Engineer: A phenylalanine on one of the target's helices is ringed by binder side chains. What are these proteins?

Analyst: The target is type I restriction endonuclease subunit S from the Terrabacteria group, possibly just one domain, and its partner is a 93-residue minibinder. Every structure and binding outcome here comes from computation, not measurement.

Engineer: Here is the target: MWDKKFNGVEKFKQNKTIKYHYYLSNELKELSSEKGTIKVLTTNKTELYAIEERVKNNISEGEIVCIPWGGNPIIQYYNGKFITGDNRIATSLDTETLNNKFLYHSLLNKIDLIASFYRGSGIKHPHMYKILELEIPIPSIKVQNYVVKILDQFETLVKDIKQGLPKEIELRQKQYEYYRDRLLSFKT

And the starting binder: MFRIKRKVDESDDYDVFEILFNILGIMFIKLFKIFDKEGFDALEKFLKQIKEKLEDDDLKVEYRRDKDGFSVVFHFNLDGSTAVLEFSYTRKR

Folding the sequences together gives this model.
């Protein structure tokens, strides 16, 4: 659920608005580390965390989809405890009607259209009213859950390969660059 | 050259198959780029894993290797609606 309703084949009911605590960019940077139990959701996909004691009264929790208020239109899915700043959050509170992973994939399916709503010179900002008026399909929950299952299984298989193959290639390139630079320095 | 084809039997659920087609299509483009460097034997092994992992009563997965590429075909039967989604890769010489 965005702060506003989605339009679709069957209208999604928005019976309440959930407010999340939003941090300033500099606050997120100070609270962020490689360790902690609280996810830091920036405008990019990062593996940053916060220590719970430092943010205890301002922790958000839920199954959410978010997009940035500015920059590139990077769509993120998260389920758990988090803090965030420059993001807009969508979530379904009625998961018997709308699966949040299905919402995530439906928005990803429209990523090129969403990107076209980001306007301005320098740091781009979204025309949120166009994003809020996006139509997504709402088939039966059985169909939604099946679509999510297939896409998640496929994504996991592809991700495991990318972690292996791209990492090995990167290591070989770094080794080559190291020796090349030493040879050039010796000759000079 | 990448080639992605869609065939959907008559259904009120074509929007769902559009999501499947587009998201799987993006993943297959990334997959084929990875294996363009690693070769057809590695790709075939991975497609075998995809078939084993994903097949069920509602989805059949077939793949064909030819001289210059691969085709992967998904046969969906979702809630009485059917679709055939094909993702093809042809390597240029």
């Amino acid at each position: 659920m965005w702060d506003k309703k989605f339009n679709g084949v069957e209208k999604f009911k928005q019976n309440k608005t959930i407010k999340y605590h939003y941090y300033l960019s500099n606050e997120l940077k100070e609270l962020s580390s490689e360790k902690g139990t609280i996810k830091v959701l920036t405008t990019n996909k990062t593996e940053l965390y916060a220590i719970e004691e430092r943010v205890k009264n301002n922790i958000s929790e839920g199954e959410i989809v978010c997009i940035p208020w500015g920059g590139n239109p990077i769509i993120q899915y998260y389920n758990g405890k988090f803090i965030t700043g420059d993001n807009r959050i969508a979530t379904s509170l009625d998961t018997e009607t709308l699966n949040n992973k299905f919402l995530y994939h439906s928005l990803l399916n429209k990523i090129d259209l969403i990107a076209s709503f980001y306007r301005g010179s320098g740091i781009k900002h979204p025309h949120m009213y166009k994003i809020l008026e996006l139509e997504i399909p709402i088939p039966s929950i059985k169909v939604q859950n099946y679509v999510v299952k297939i896409l998640d299984q496929f994504e996991t298989l592809v991700k495991d390969i990318k972690q292996g193959l791209p990492k090995e290639i990167e290591l070989r390139q770094k080794q080559y660059e190291y020796y090349r630079d030493r040879l050039l320095s010796f000759k000079t | 050259m990448f080639r992605i084809k869609r065939k959907v039997d008559e259904s009120d659920d074509y929007d769902v198959f559009e999501i499947l087609f587009n998201i799987l299509g993006i993943m297959f483009i990334k997959l084929f780029k990875i294996f363009d460097k690693e070769g057809f034997d590695a790709l075939e092994k991975f497609l075998k894993q995809i078939k084993e992992k994903l097949e069920d009563d509602d989805l059949k997965v077939e793949y064909r290797r030819d001289k210059d590429g691969f085709s992967v075909v998904f046969h969906f039967n979702l809630d009485g609606s059917t679709a055939v989604l094909e993702f093809s890769y042809t390597r240029k010489r």

How do they meet?

Analyst: That phenylalanine is the target's Phe154, on a helical face running from Val143 to Leu165. The binder covers it with two helices, nearby strands and loops. Each candidate is compared with the template, the best design so far.

Engineer: How does I19Y+M27W affect binding?

Analyst: Very negatively, the predictions say. In the binder's first helix, Ile19 nestles among target Phe102, His105, Ser106, Asn109 and Pro137; tyrosine keeps only Pro137. Trp27 reaches further than methionine, but the binder shifts and its Asn22 loses a hydrogen bond to target Asn109. The added bulk may not fit.

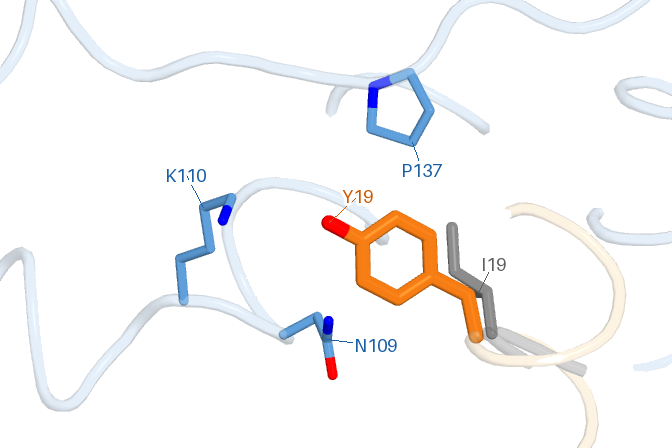
I19Y near target Asn109, Lys110 and Pro137, with the old binder overlaid on the new pose, the old side chain gray, the new orange and target residues blue. The close-ups each come from a single predicted structure, whose polar contacts are dashed; the description keeps to bonds found in a majority of the models.

Engineer: My colleague thinks E38Y+I50V binds more poorly than the template. Is that true?

Analyst: No, it is predicted to bind more strongly, and becomes the template. Late in the first helix, Tyr38 covers target Leu165 and Ile169, where glutamate reached only Leu165. A ring plausibly suits those nonpolar neighbours. As the pose adjusts, Val50 in the second helix keeps target Phe154 and adds Leu157, so either mutation could contribute.

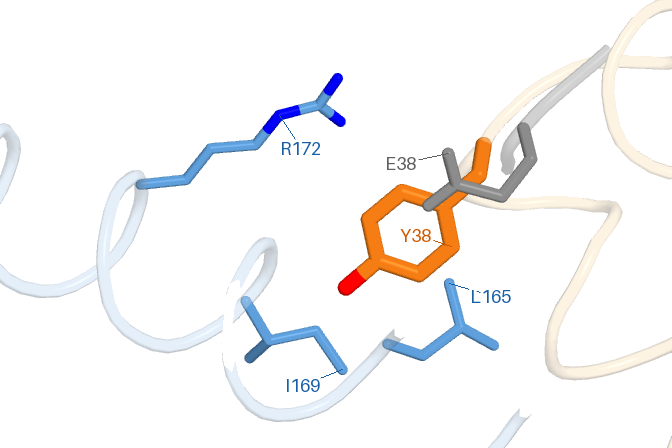
E38Y beside target Leu165, Ile169 and Arg172.

Engineer: Is the binder improved by L24I+L59F?

Analyst: It appears not; predicted binding worsens. Ile24 keeps target Leu151 and Phe154, and Phe59, on a strand, adds Tyr146 to its Ile150 contact. However, binder Val16, Ile23 and Leu31 each lose a partner while other contacts form, so the new shapes may disturb the surrounding fit.

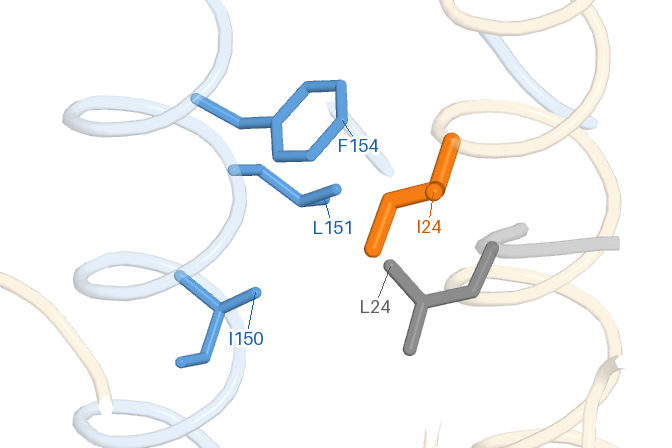
L24I beside target Ile150, Leu151 and Phe154.

Engineer: What is the impact of M27V+D79T?

Analyst: Negative, by the prediction. Met27 spans target Phe154 and Glu155, whereas the shorter valine reaches only Phe154. In a binder loop, Thr79 gives up aspartate's contact with target Val143. The pose moves too, and lost reach at either position could be responsible.

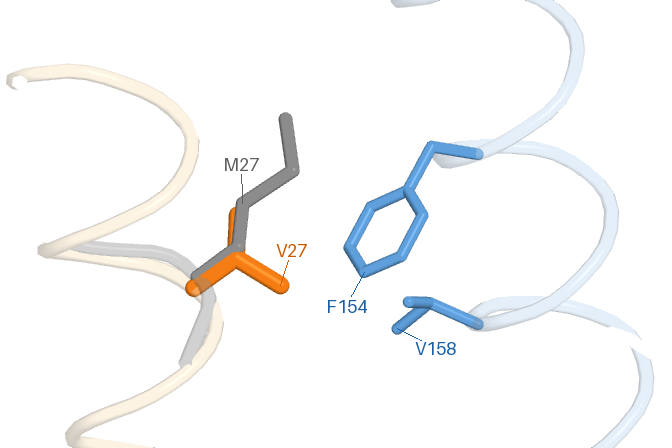
M27V near target Phe154 and Val158, with the old binder overlaid on the new pose.

Engineer: Would my colleague be right that Y38Q+L78F binds more weakly?

Analyst: Yes, that is the prediction. Gln38 loses target Ile169, consistent with a ring being useful there. On a strand, Phe78 adds target Lys142 and Val143, but binder Asp56 loses its hydrogen bond to Tyr146, perhaps through crowding.

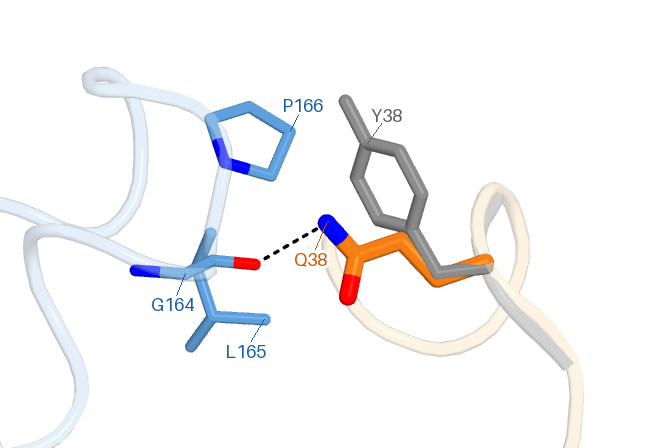
Y38Q near target Gly164, Leu165 and Pro166, with the old binder overlaid on the new pose.

Engineer: Does D15N+F76I improve things?

Analyst: Apparently not; modelled binding weakens. Asn15 touches target Pro137 just as aspartate does. On a strand, though, Phe76 rests against target Tyr146, and isoleucine makes no lasting contact. The binder shifts, and its Tyr38 slips off Ile169. The missing ring is the likelier cause.

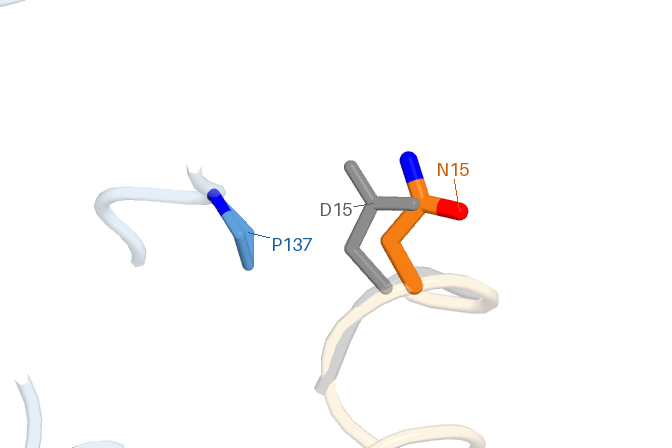
D15N near target Pro137, with the old binder overlaid on the new pose.

Engineer: How would you describe the effect of F28L+L59I?

Analyst: Negative, going by the model. Leu28 still meets target Phe154 and Ile59 still meets Ile150. Yet binder Leu20 trades Val147 for Ile150, Leu54 leaves Phe154, and Asp56 loses its hydrogen bond. Even conservative swaps may unsettle their neighbours.

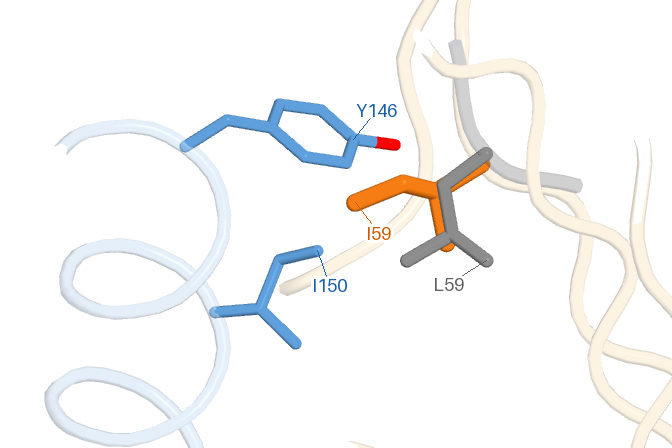
L59I beside target Tyr146 and Ile150.

Engineer: Is I19Y+D56W a poorer binder than the template, as my colleague believes?

Analyst: Your colleague agrees with the prediction. Tyr19 now hydrogen-bonds to target Ser106 but loses His105 and Asn109. Trp56 lies against target Tyr146, Lys149 and Ile150, sacrificing aspartate's hydrogen bond and its salt bridge to Lys149. Both Tyr19 candidates shift and lose the Asn22 bond, suggesting tyrosine is too large, though it never appears alone.

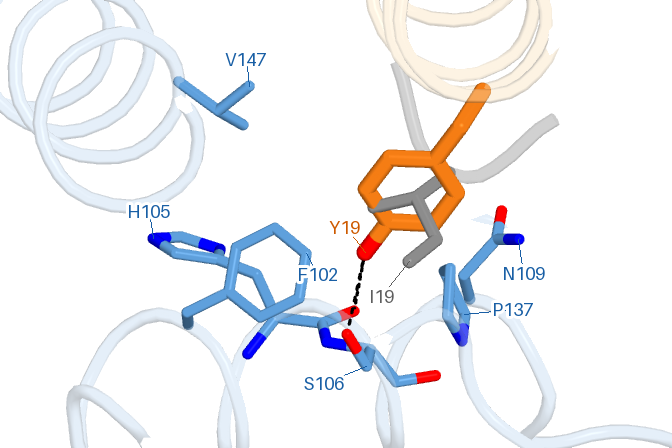
I19Y among target Phe102, His105, Ser106, Asn109, Pro137 and Val147.

Engineer: Is L20V+D58I an improvement?

Analyst: It appears not; predicted binding is far worse. In the template, Leu20 sits against target Val147 and Leu151, and the loop residue Asp58 against Tyr146. Valine may be too short, or isoleucine may upset the loop, but the candidate has no reliable pose to settle that.

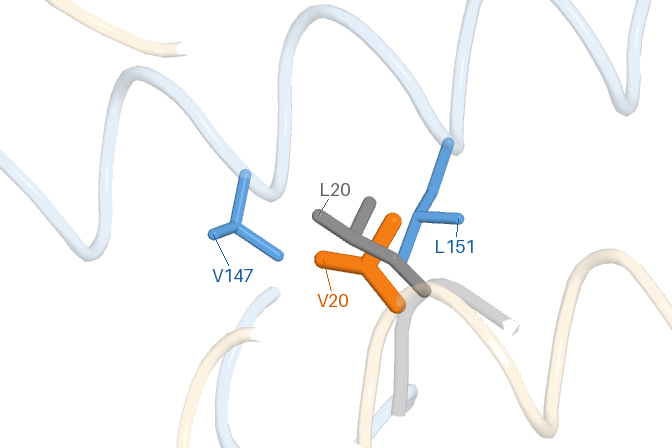
L20V with target Val147 and Leu151.

Engineer: What does F46I+F76E do to binding?

Analyst: The expected effect is strongly negative. Phe46, in the second helix, covers target Leu157, Val158 and Ile161, while Phe76 meets Tyr146. Removing both rings and adding a charge could damage the interface or the binder's own core. The model cannot place this candidate with confidence, so that is inference.

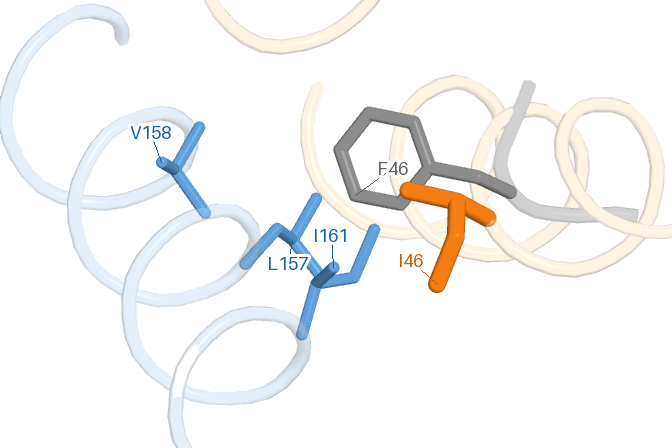
F46I near target Leu157, Val158 and Ile161, with the variant overlaid on the earlier design's pose.

Engineer: My colleague expects weaker binding from D15G+K30E. Do you?

Analyst: No, predicted binding is stronger, and this becomes the template. Lys30, in the first helix, has no stable contact, and in the starting design lies near the like-charged target Lys162. Glu30 forms a salt bridge with that lysine. Gly15 only grazes target Pro137, so charge pairing is the likelier explanation, though it is not isolated.

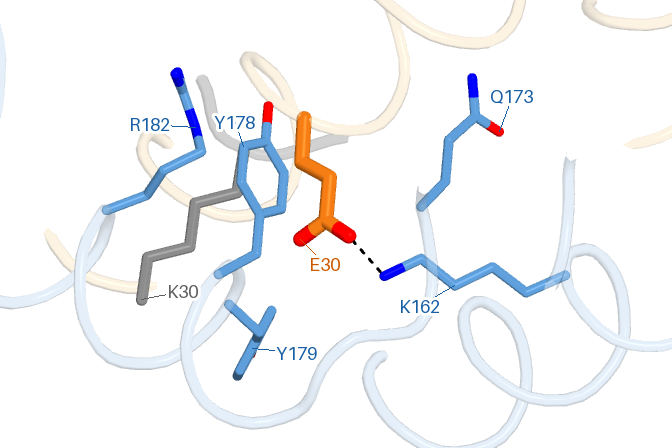
K30E with target Lys162, Gln173, Tyr178, Tyr179 and Arg182.

Engineer: Does D13L+K92D make a better binder?

Analyst: It appears so in the prediction, and both mutations join the template. Leu13 brushes target Pro139 and Val143, where aspartate makes no lasting contact, and binder Lys53 gains Gln153. Position 92, in a loop, has no steady partner before or after. Such small changes do not really explain the gain.

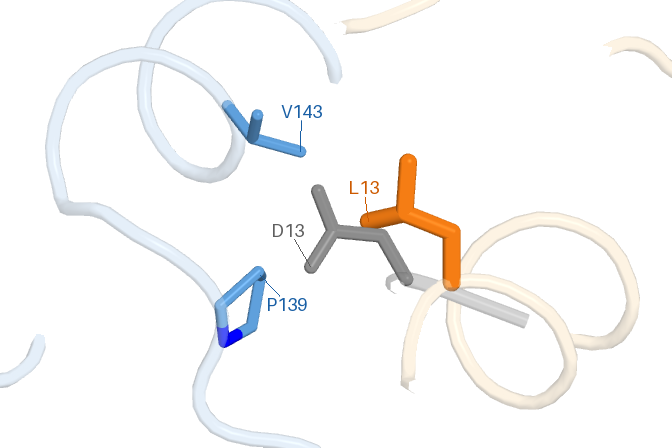
D13L near target Pro139 and Val143.

Engineer: And the impact of M27K+K53E?

Analyst: Negligible, most likely; predicted binding is comparable and the template stays. Lys27 keeps target Phe154 and forms a salt bridge with Glu155, but loses Val158. Glu53, in the second helix, keeps target Leu157 and loses Gln153. Gains and losses may cancel.

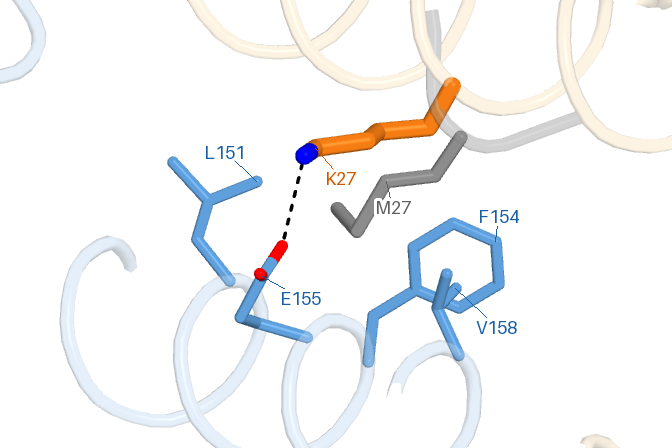
M27K beside target Leu151, Phe154, Glu155 and Val158.

Engineer: Is my colleague correct that M1Y+N22M binds less well?

Analyst: Yes, far less well in the prediction. Position 1 makes no steady contact either way. Met22 touches target Asn109 but cannot replace asparagine's hydrogen bond. The binder shifts, with Leu20 and Leu24 both leaving target Leu151, so that bond may help align the first helix.

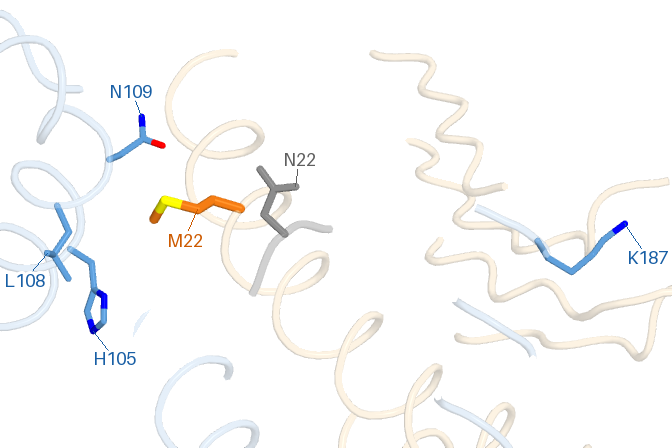
N22M with target His105, Leu108, Asn109 and Lys187.

Engineer: Is the binder improved by L20I+L78I?

Analyst: It appears not; predicted binding hardly changes. Ile20 keeps target Val147 but loses Leu151. Ile78 keeps Tyr146 and gains Val143, which binder Val16 loses. Together these same-sized swaps seem tolerated, but are not carried forward.

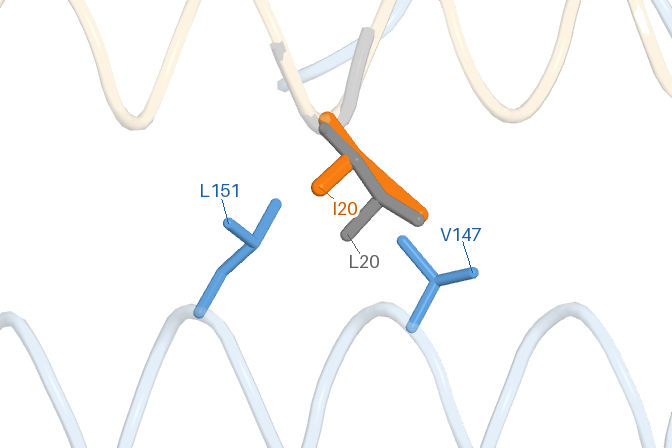
L20I beside target Val147 and Leu151.

Engineer: Which design is best overall?

Analyst: The one carrying D13L+D15G+K30E+E38Y+I50V+K92D, predicted to bind far better than the start, with a confidently modelled interface: MFRIKRKVDESDLYGVFEILFNILGIMFIELFKIFDKYGFDALEKFLKQVKEKLEDDDLKVEYRRDKDGFSVVFHFNLDGSTAVLEFSYTRDR

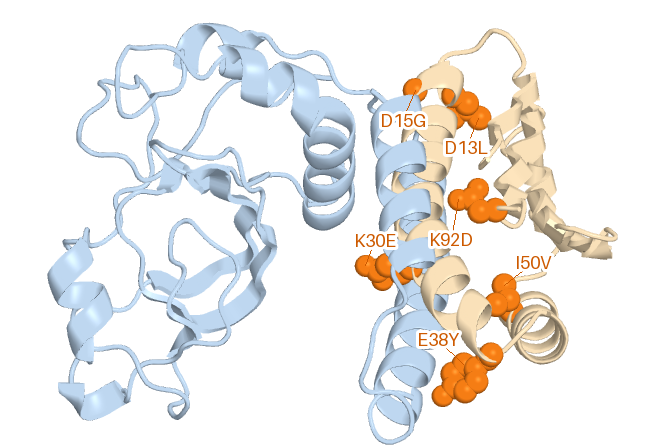
The final complex, with the target pale blue, the binder pale orange and side chains that differ from the start as orange spheres.

Engineer: So what does this target want from a binder?

Analyst: The predictions favor close-fitting nonpolar cover around target Phe154, supplied by binder Leu24, Met27, Phe28, Leu31, Val50 and Leu54. They favor medium aliphatic side chains at binder positions 19, 20 and 23, and rings at 38, 46 and 76, facing target Leu165, Ile161 and Tyr146 respectively. The preferred polar partners are binder Asn22 for target Asn109, Asp56 for Tyr146 and Lys149, and Glu30 for Lys162.

They disfavor tyrosine at 19, valine at 20 or 27, removing those rings, and trading hydrogen bonds for nonpolar bulk. Since mutations come in pairs, each single-position preference remains an inference.